User: One glutamate on a target helix is surrounded by nanobody side chains in the starting model. What does the site around it look like? The target is a phage ABA sandwich domain-containing protein from Paenibacillus, possibly just one domain of it.

Target: MNTADIYEKWERLNPQERDAWVATEVMGWRKVSRPGGGGGYVGWQDETGRVVAIENDCTMHTGPSDWFRPSRNIKSAWIIVEKSREWGGIEMGCFSSWNTVNTYDRASRPVQVTNDSAAEAICLAAIIARCSDICVE

Starting nanobody: QVQLVESGGGLVQPGGSLRLSCVASGFTIRYYLMNWFRQAPGKEREFVAGVNGETGRTYYADSVKGRFTVSRDDAKNTVYLQMNSLKPEDTGVYYCKRVPLPNYRTLWGQGTQVTVSS

Predicted structure:
Amino acid sequence: MNTADIYEKWERLNPQERDAWVATEVMGWRKVSRPGGGGGYVGWQDETGRVVAIENDCTMHTGPSDWFRPSRNIKSAWIIVEKSREWGGIEMGCFSSWNTVNTYDRASRPVQVTNDSAAEAICLAAIIARCSDICVE
Amino acid sequence: QVQLVESGGGLVQPGGSLRLSCVASGFTIRYYLMNWFRQAPGKEREFVAGVNGETGRTYYADSVKGRFTVSRDDAKNTVYLQMNSLKPEDTGVYYCKRVPLPNYRTLWGQGTQVTVSS
């Protein structure tokens, strides 16, 4: 999947689908259904089997910080920045009305994304970095 | 100056057709992803269709596949949306969007109204 294919897919997806794409392909998480207080939830499970984030919860008591919504929430997107230390990190430029994100793909080629949203820029750069030569739609 | 101008909207009966135009000024569409979005009253903008300006590849939302066709005319620097078999749920303001590339920002047109009703 080349960079243009990634942009085309990103544009077609709604915010929840974008967040799921990051969760699976950048974070390596698996979607799971878990019982919980008040009926249960849909969560993201890491490689150790722990549920580390919430996708959808029709019960109460989960706060915004428990949700993984990196395409629309900068705190969630920062989780990706921390994850990027595993592949050389992410650099950001934040300007008055736009953002740049720089990183490297699996072939050590430079990746740069510009977006009005810092959260979207982080997501797209990470997807390109992890998926540009390997992820097939 | 850099801008997108949509036109071709109007009132049409269910089952009818319309062709929207998006004329780009100040840049060449060949180098960008050019998308159509729509917004119904009280709802968020949603993706409709798009074209990769460099490769000419088109892509569509599931709700419009088989009914809508996006195309381009590089000589006129224009993207088109042919809308066939229109339904009341297609009603909304249709926007043309230039997808950002490195060092470029998102650009939206001002929109054109499409109303499908008897």

Reply: All structures and outcomes here are computed, and none comes from a binding experiment. Numbering runs sequentially along each chain, without an antibody scheme.

That glutamate is the target's E11, which forms a salt bridge with the binder's K97, accepts a hydrogen bond from N35 and lies against V99. Its helix also presents D5, Y7, E8 and R12 to the binder, while CDR3 reaches a target strand carrying Q112 and T114. Each mutant is compared with the baseline, the best design so far.

User: What does V99I do in CDR3?

Reply: It is disfavored by the calculation. Valine rests against the target's E11, and with isoleucine the model finds no reliable binding arrangement. The extra carbon may be hard to accommodate with these neighbors, though the contacts do not show why.

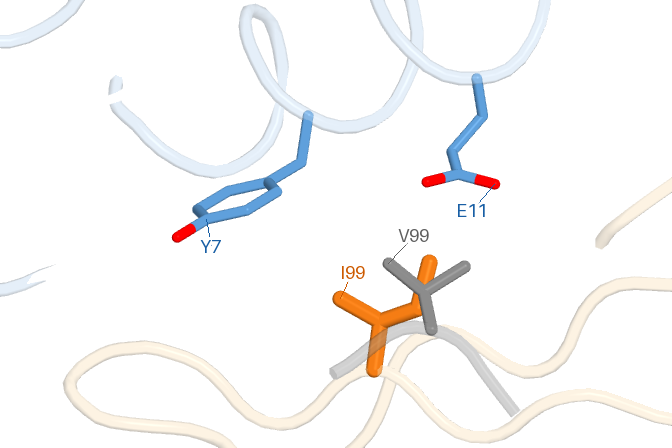
V99I near target Y7 and E11, with the old side chain gray, the new one orange and target residues blue. The close-ups each come from a single predicted structure, whose polar contacts are dashed; a bond that most other predictions lack is treated as absent in the text.

User: And L33V, in CDR1?

Reply: This mutant is a poorer predicted binder. Leucine lies across the target's Y7 and E8, whereas the valine version cannot be placed with confidence. Valine is shorter and branches nearer the backbone, so it may not reach the same surface.

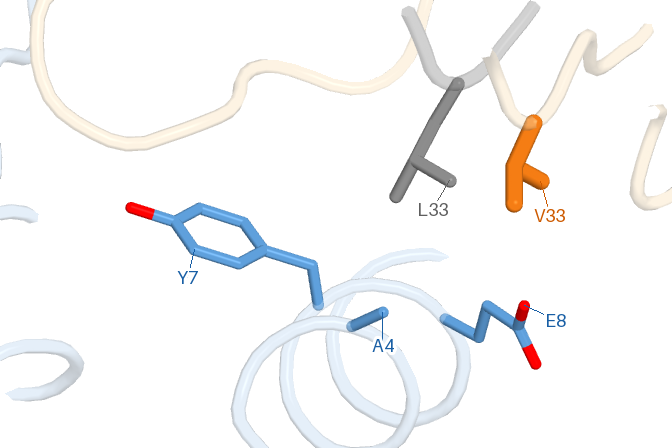
L33V beside target A4, Y7 and E8.

User: How about L33Y, N35E, N52Y and R57Y together?

Reply: They come out behind in the prediction. In the baseline, L33 covers target Y7 and E8, N35 hydrogen-bonds to E11, N52 hydrogen-bonds to E8, and R57 pairs with D5 and E8. The mutant has no dependable pose. Adding an acid and removing a positive charge probably suits this acidic helix badly, and the tyrosines may crowd it, but no single cause can be separated out.

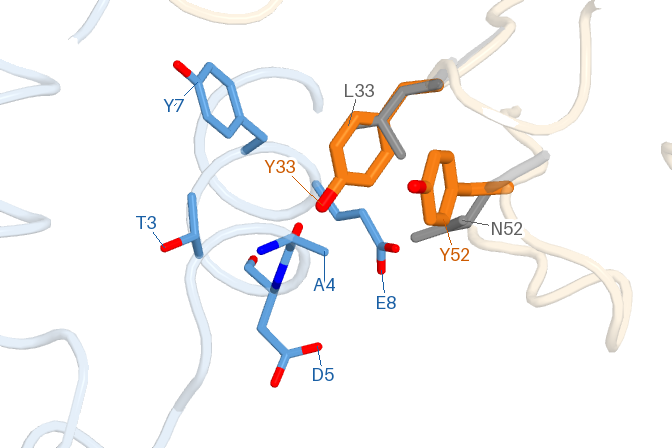
L33Y and N52Y near target D5, Y7 and E8, with the mutant laid onto the baseline pose.

User: What happens with R57L?

Reply: The calculation disfavors it. This CDR2 arginine forms salt bridges with the target's D5 and E8, which leucine cannot do, and the docking becomes uncertain. A greasy side chain is presumably a poor partner for those carboxylates.

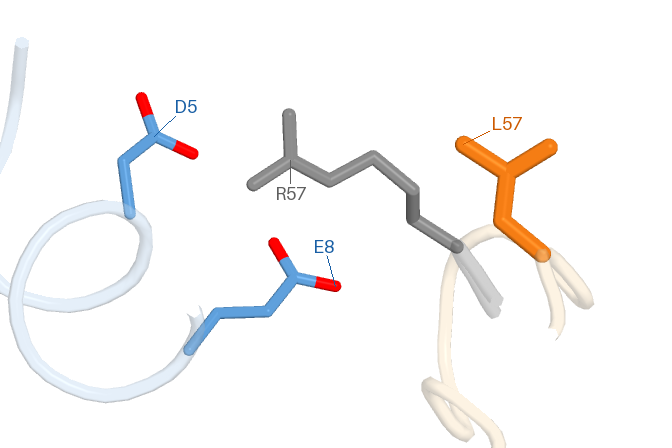
R57L facing target D5 and E8.

User: What about N35F with Y59R?

Reply: The pair makes a poorer predicted binder. N35 donates a hydrogen bond to target E11 and Y59 lies against E8 and R12, but the mutant has no well-defined placement. Phenylalanine cannot donate that bond, and the new arginine could repel the target's R12. Either or both may matter.

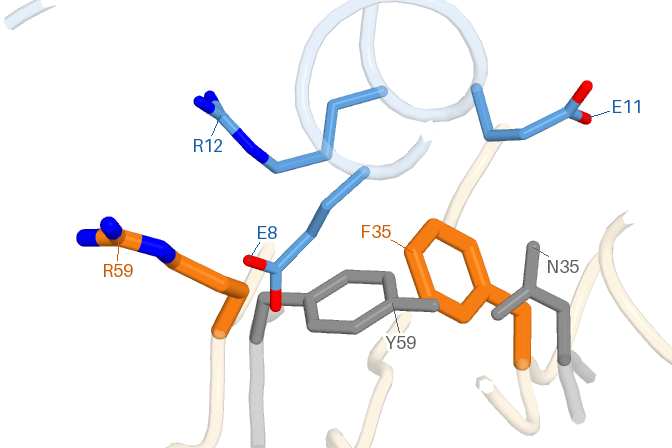
N35F and Y59R around target E8, E11 and R12.

User: And Y59N on its own?

Reply: It comes out behind in the prediction. The CDR2 tyrosine offers a broad ring to the side chains of target E8 and R12. Asparagine likely covers too little of that surface, and the modelled complex becomes unreliable.

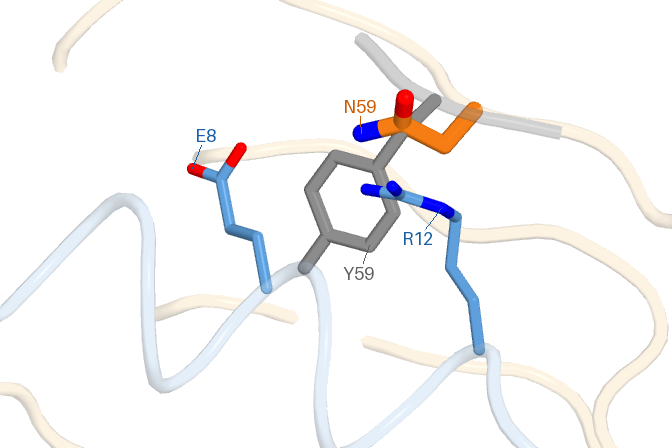
Y59N next to target E8 and R12.

User: How does V99N fare?

Reply: It is disfavored by the calculation. Valine's contact with target E11 gives way to an uncertain pose. Asparagine could in principle hydrogen-bond to the glutamate, but this spot may need a closely fitting nonpolar group instead.

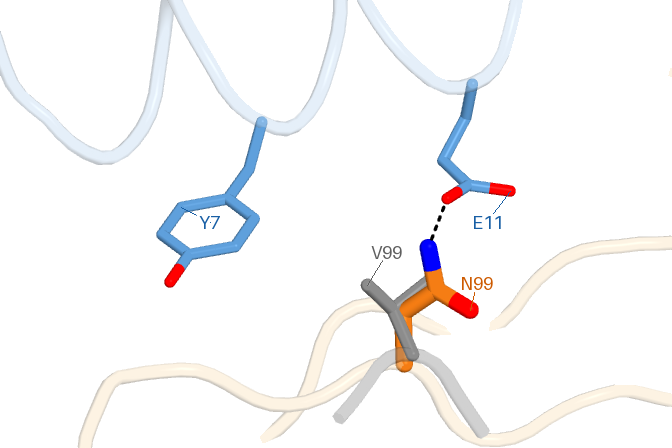
V99N near target Y7 and E11.

User: What if Y59N is combined with P102H, Y104I and R105Y?

Reply: That mutant is a poorer predicted binder, with no trustworthy pose. Besides Y59's packing, the baseline has P102 against target Q112, Y104 grazing T114, and R105 hydrogen-bonding to target S97 and resting on W98. Since Y59N is disfavored alone, the result says little about the CDR3 mutations.

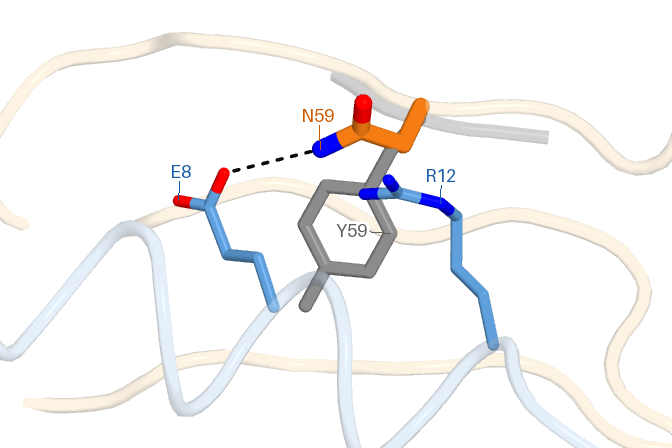
Y59N, one of this mutant's changes, beside target E8 and R12.

User: What does Y31D do in CDR1?

Reply: It comes out ahead in the prediction and becomes the baseline. Neither tyrosine nor aspartate holds a consistent contact with the target here, so the contacts leave the gain unexplained.

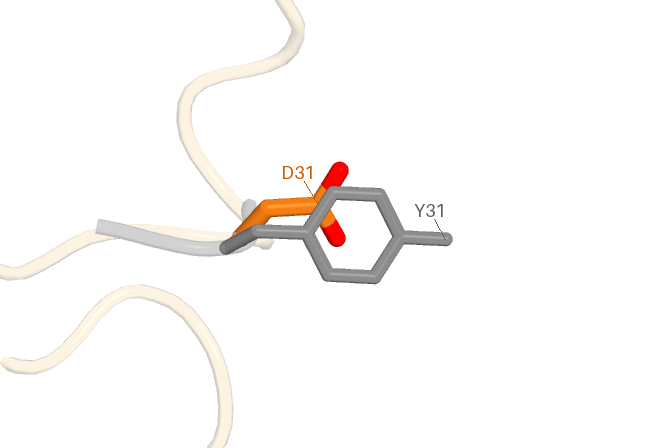
Y31D, with no target residue close enough to be drawn.

User: And V99I together with P102R?

Reply: This is a far better predicted binder, and both mutations are carried forward. I99 keeps valine's contact with target E11 and also reaches Y7. R102 only brushes the target's T3, Y7 and Q112, much as proline brushes the last two.

The wider interface shifts as well. The binder's framework F37 now meets E11, and its Y104 settles against target W10 and makes a backbone hydrogen bond with N115. Meanwhile the binder loses the links from N52 to E8, R57 to D5 and L101 to Y7. A better-seated CDR3 may explain the gain. V99I alone is disfavored in the starting design, so its effect seems to depend on context, and P102R is not tested alone.

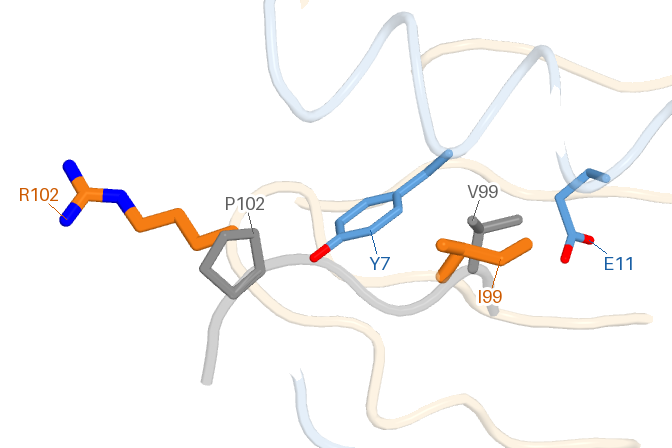
V99I and P102R near target Y7 and E11, with the old binder laid onto the new pose.

User: What about Y104H with T106V?

Reply: The mutant comes out far behind in the prediction. In the baseline, Y104 nestles among target Y7, W10, E11, N115 and L124, hydrogen-bonds to E11, and makes backbone bonds with T114 and N115. Histidine merely grazes T114. At binder position 106, threonine and valine both make only glancing contact.

The binder's N35, F37 and K97 also lose contacts with E11, and the return of the N52, R57 and L101 links does not compensate. Losing the tyrosine is the likelier cause, since histidine is shorter and lacks its hydroxyl, but T106V could contribute.

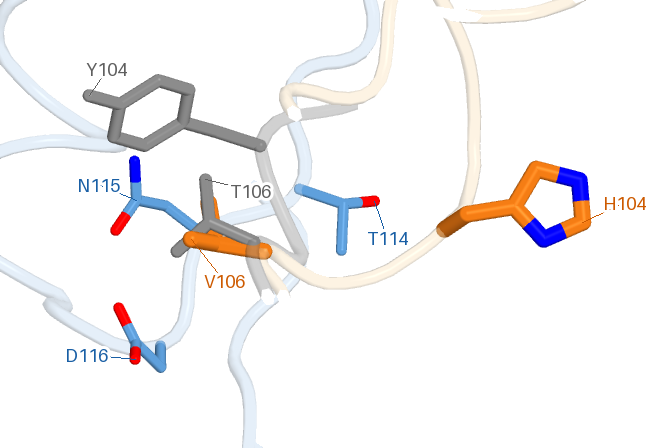
Y104H and T106V near target T114, N115 and D116, with the old binder laid onto the new pose.

User: How do R57Y, Y59D, P100T and R105K do together?

Reply: They are strongly disfavored by the calculation, which settles on no convincing pose. In the baseline, R57 pairs with target E8, Y59 covers E8 and R12, P100 skims Y7, and R105 lies on W98 and T114 while bonding to T114 backbone to backbone. Replacing a positive charge and a ring with a tyrosine and an acid beside E8 is plausibly harmful, though the blame cannot be divided.

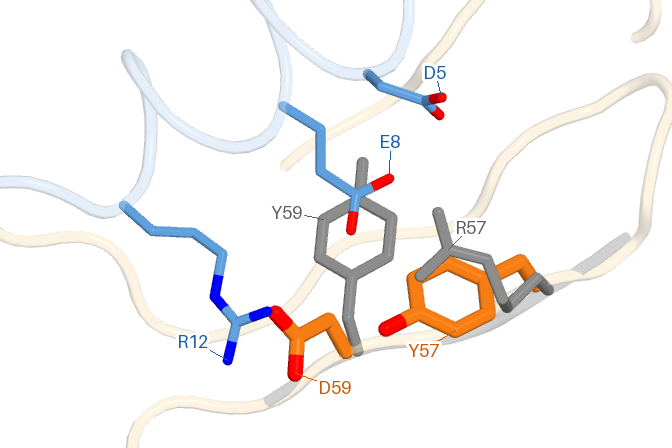
R57Y and Y59D near target D5, E8 and R12, with the mutant laid onto the baseline pose.

User: And R105Q alone?

Reply: It gives a poorer predicted binder. Glutamine still touches target T114, but arginine's contact with the W98 ring and the backbone bond to T114 are both gone. In this version of the loop, the longer side chain may help hold the backbone against the strand.

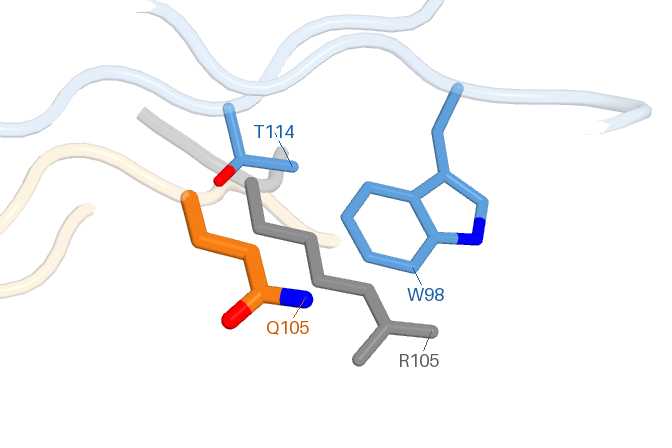
R105Q beside target W98 and T114.

User: What about R57K with N103G?

Reply: The prediction puts this mutant far behind, and its placement is uncertain. R57 has a salt bridge with target E8, while N103 only lightly touches Y7, Q112 and T114. Lysine keeps the charge but lacks arginine's flat, multi-donor tip, and glycine may loosen CDR3. Neither explanation is isolated.

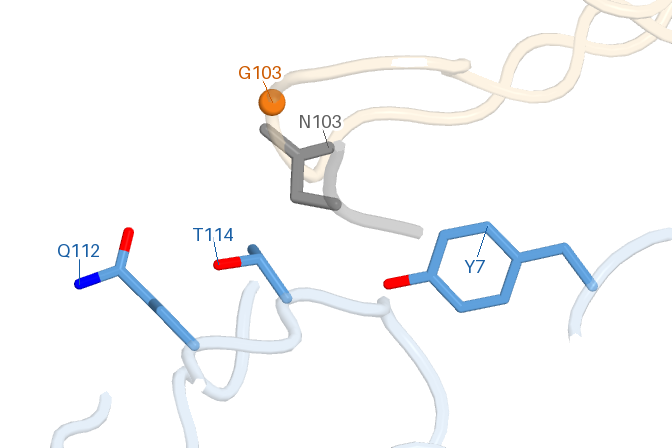
N103G near target Y7, Q112 and T114, with the mutant laid onto the baseline pose.

User: And P100A, R102P, N103S and R105Q together?

Reply: This combination is favored by the calculation and becomes the baseline. A100, like proline, only skims target Y7. The restored P102 makes a backbone hydrogen bond to Y7, and S103 pairs its backbone with T114, where the previous residues make only passing contact. Q105 gives up W98 but keeps the packing and backbone bond with T114.

The binder's N52, R57 and L101 regain their links to E8, D5 and Y7, while I99 leaves Y7 and Y104 stops packing against E11. Since R105Q alone is disfavored, the gain probably reflects how the whole loop lines up with the strand.

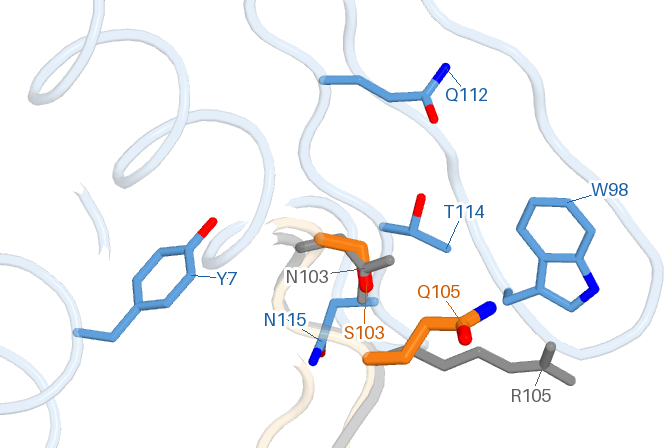
N103S and R105Q near target Y7, W98, Q112, T114 and N115.

User: Which design is best overall?

Reply: That last mutant, a far better predicted binder than the start, with a confidently modelled interface. It carries Y31D, V99I, P100A, N103S and R105Q.

Final nanobody: QVQLVESGGGLVQPGGSLRLSCVASGFTIRDYLMNWFRQAPGKEREFVAGVNGETGRTYYADSVKGRFTVSRDDAKNTVYLQMNSLKPEDTGVYYCKRIALPSYQTLWGQGTQVTVSS

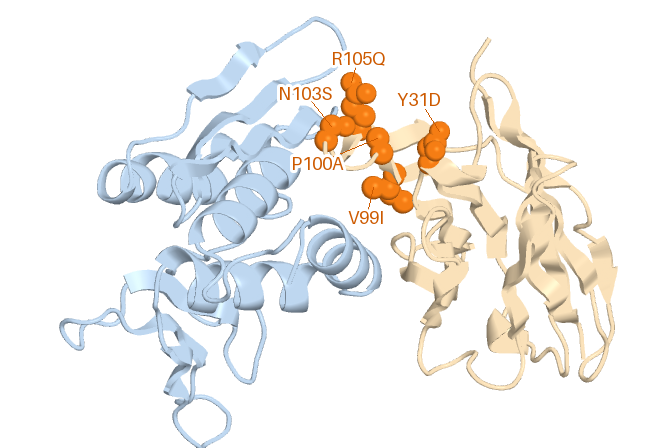
The final complex, with the target pale blue, the binder pale orange and side chains that differ from the start as orange spheres.

User: What does this target want from a binder?

Reply: The predictions favor polar partners for its acidic helix: the binder's N35 and K97 at E11, and R57 at D5 and E8, with N52 adding a bond to E8 that seems less essential. Around them they favor close packing, from leucine at 33, phenylalanines at 37 and 47, tyrosine at 59 and a nonpolar residue at 99, where isoleucine suits the remodelled loop.

In CDR3, the favored design anchors Y104 among target Y7, W10, N115 and L124, with hydrogen bonds to W10, E11 and E120. Binder residues 103 and 105 pair their backbones with target T114, L101 covers A4 and Y7, and T106 bonds to N115.

The predictions argue against shrinking L33 or Y59, making position 99 polar, or putting leucine in place of R57. Mutants that replace N35 or Y104 also fall behind, though always alongside other changes. CDR3 mutations are best judged in combination, because ones disfavored alone can belong to a favored loop.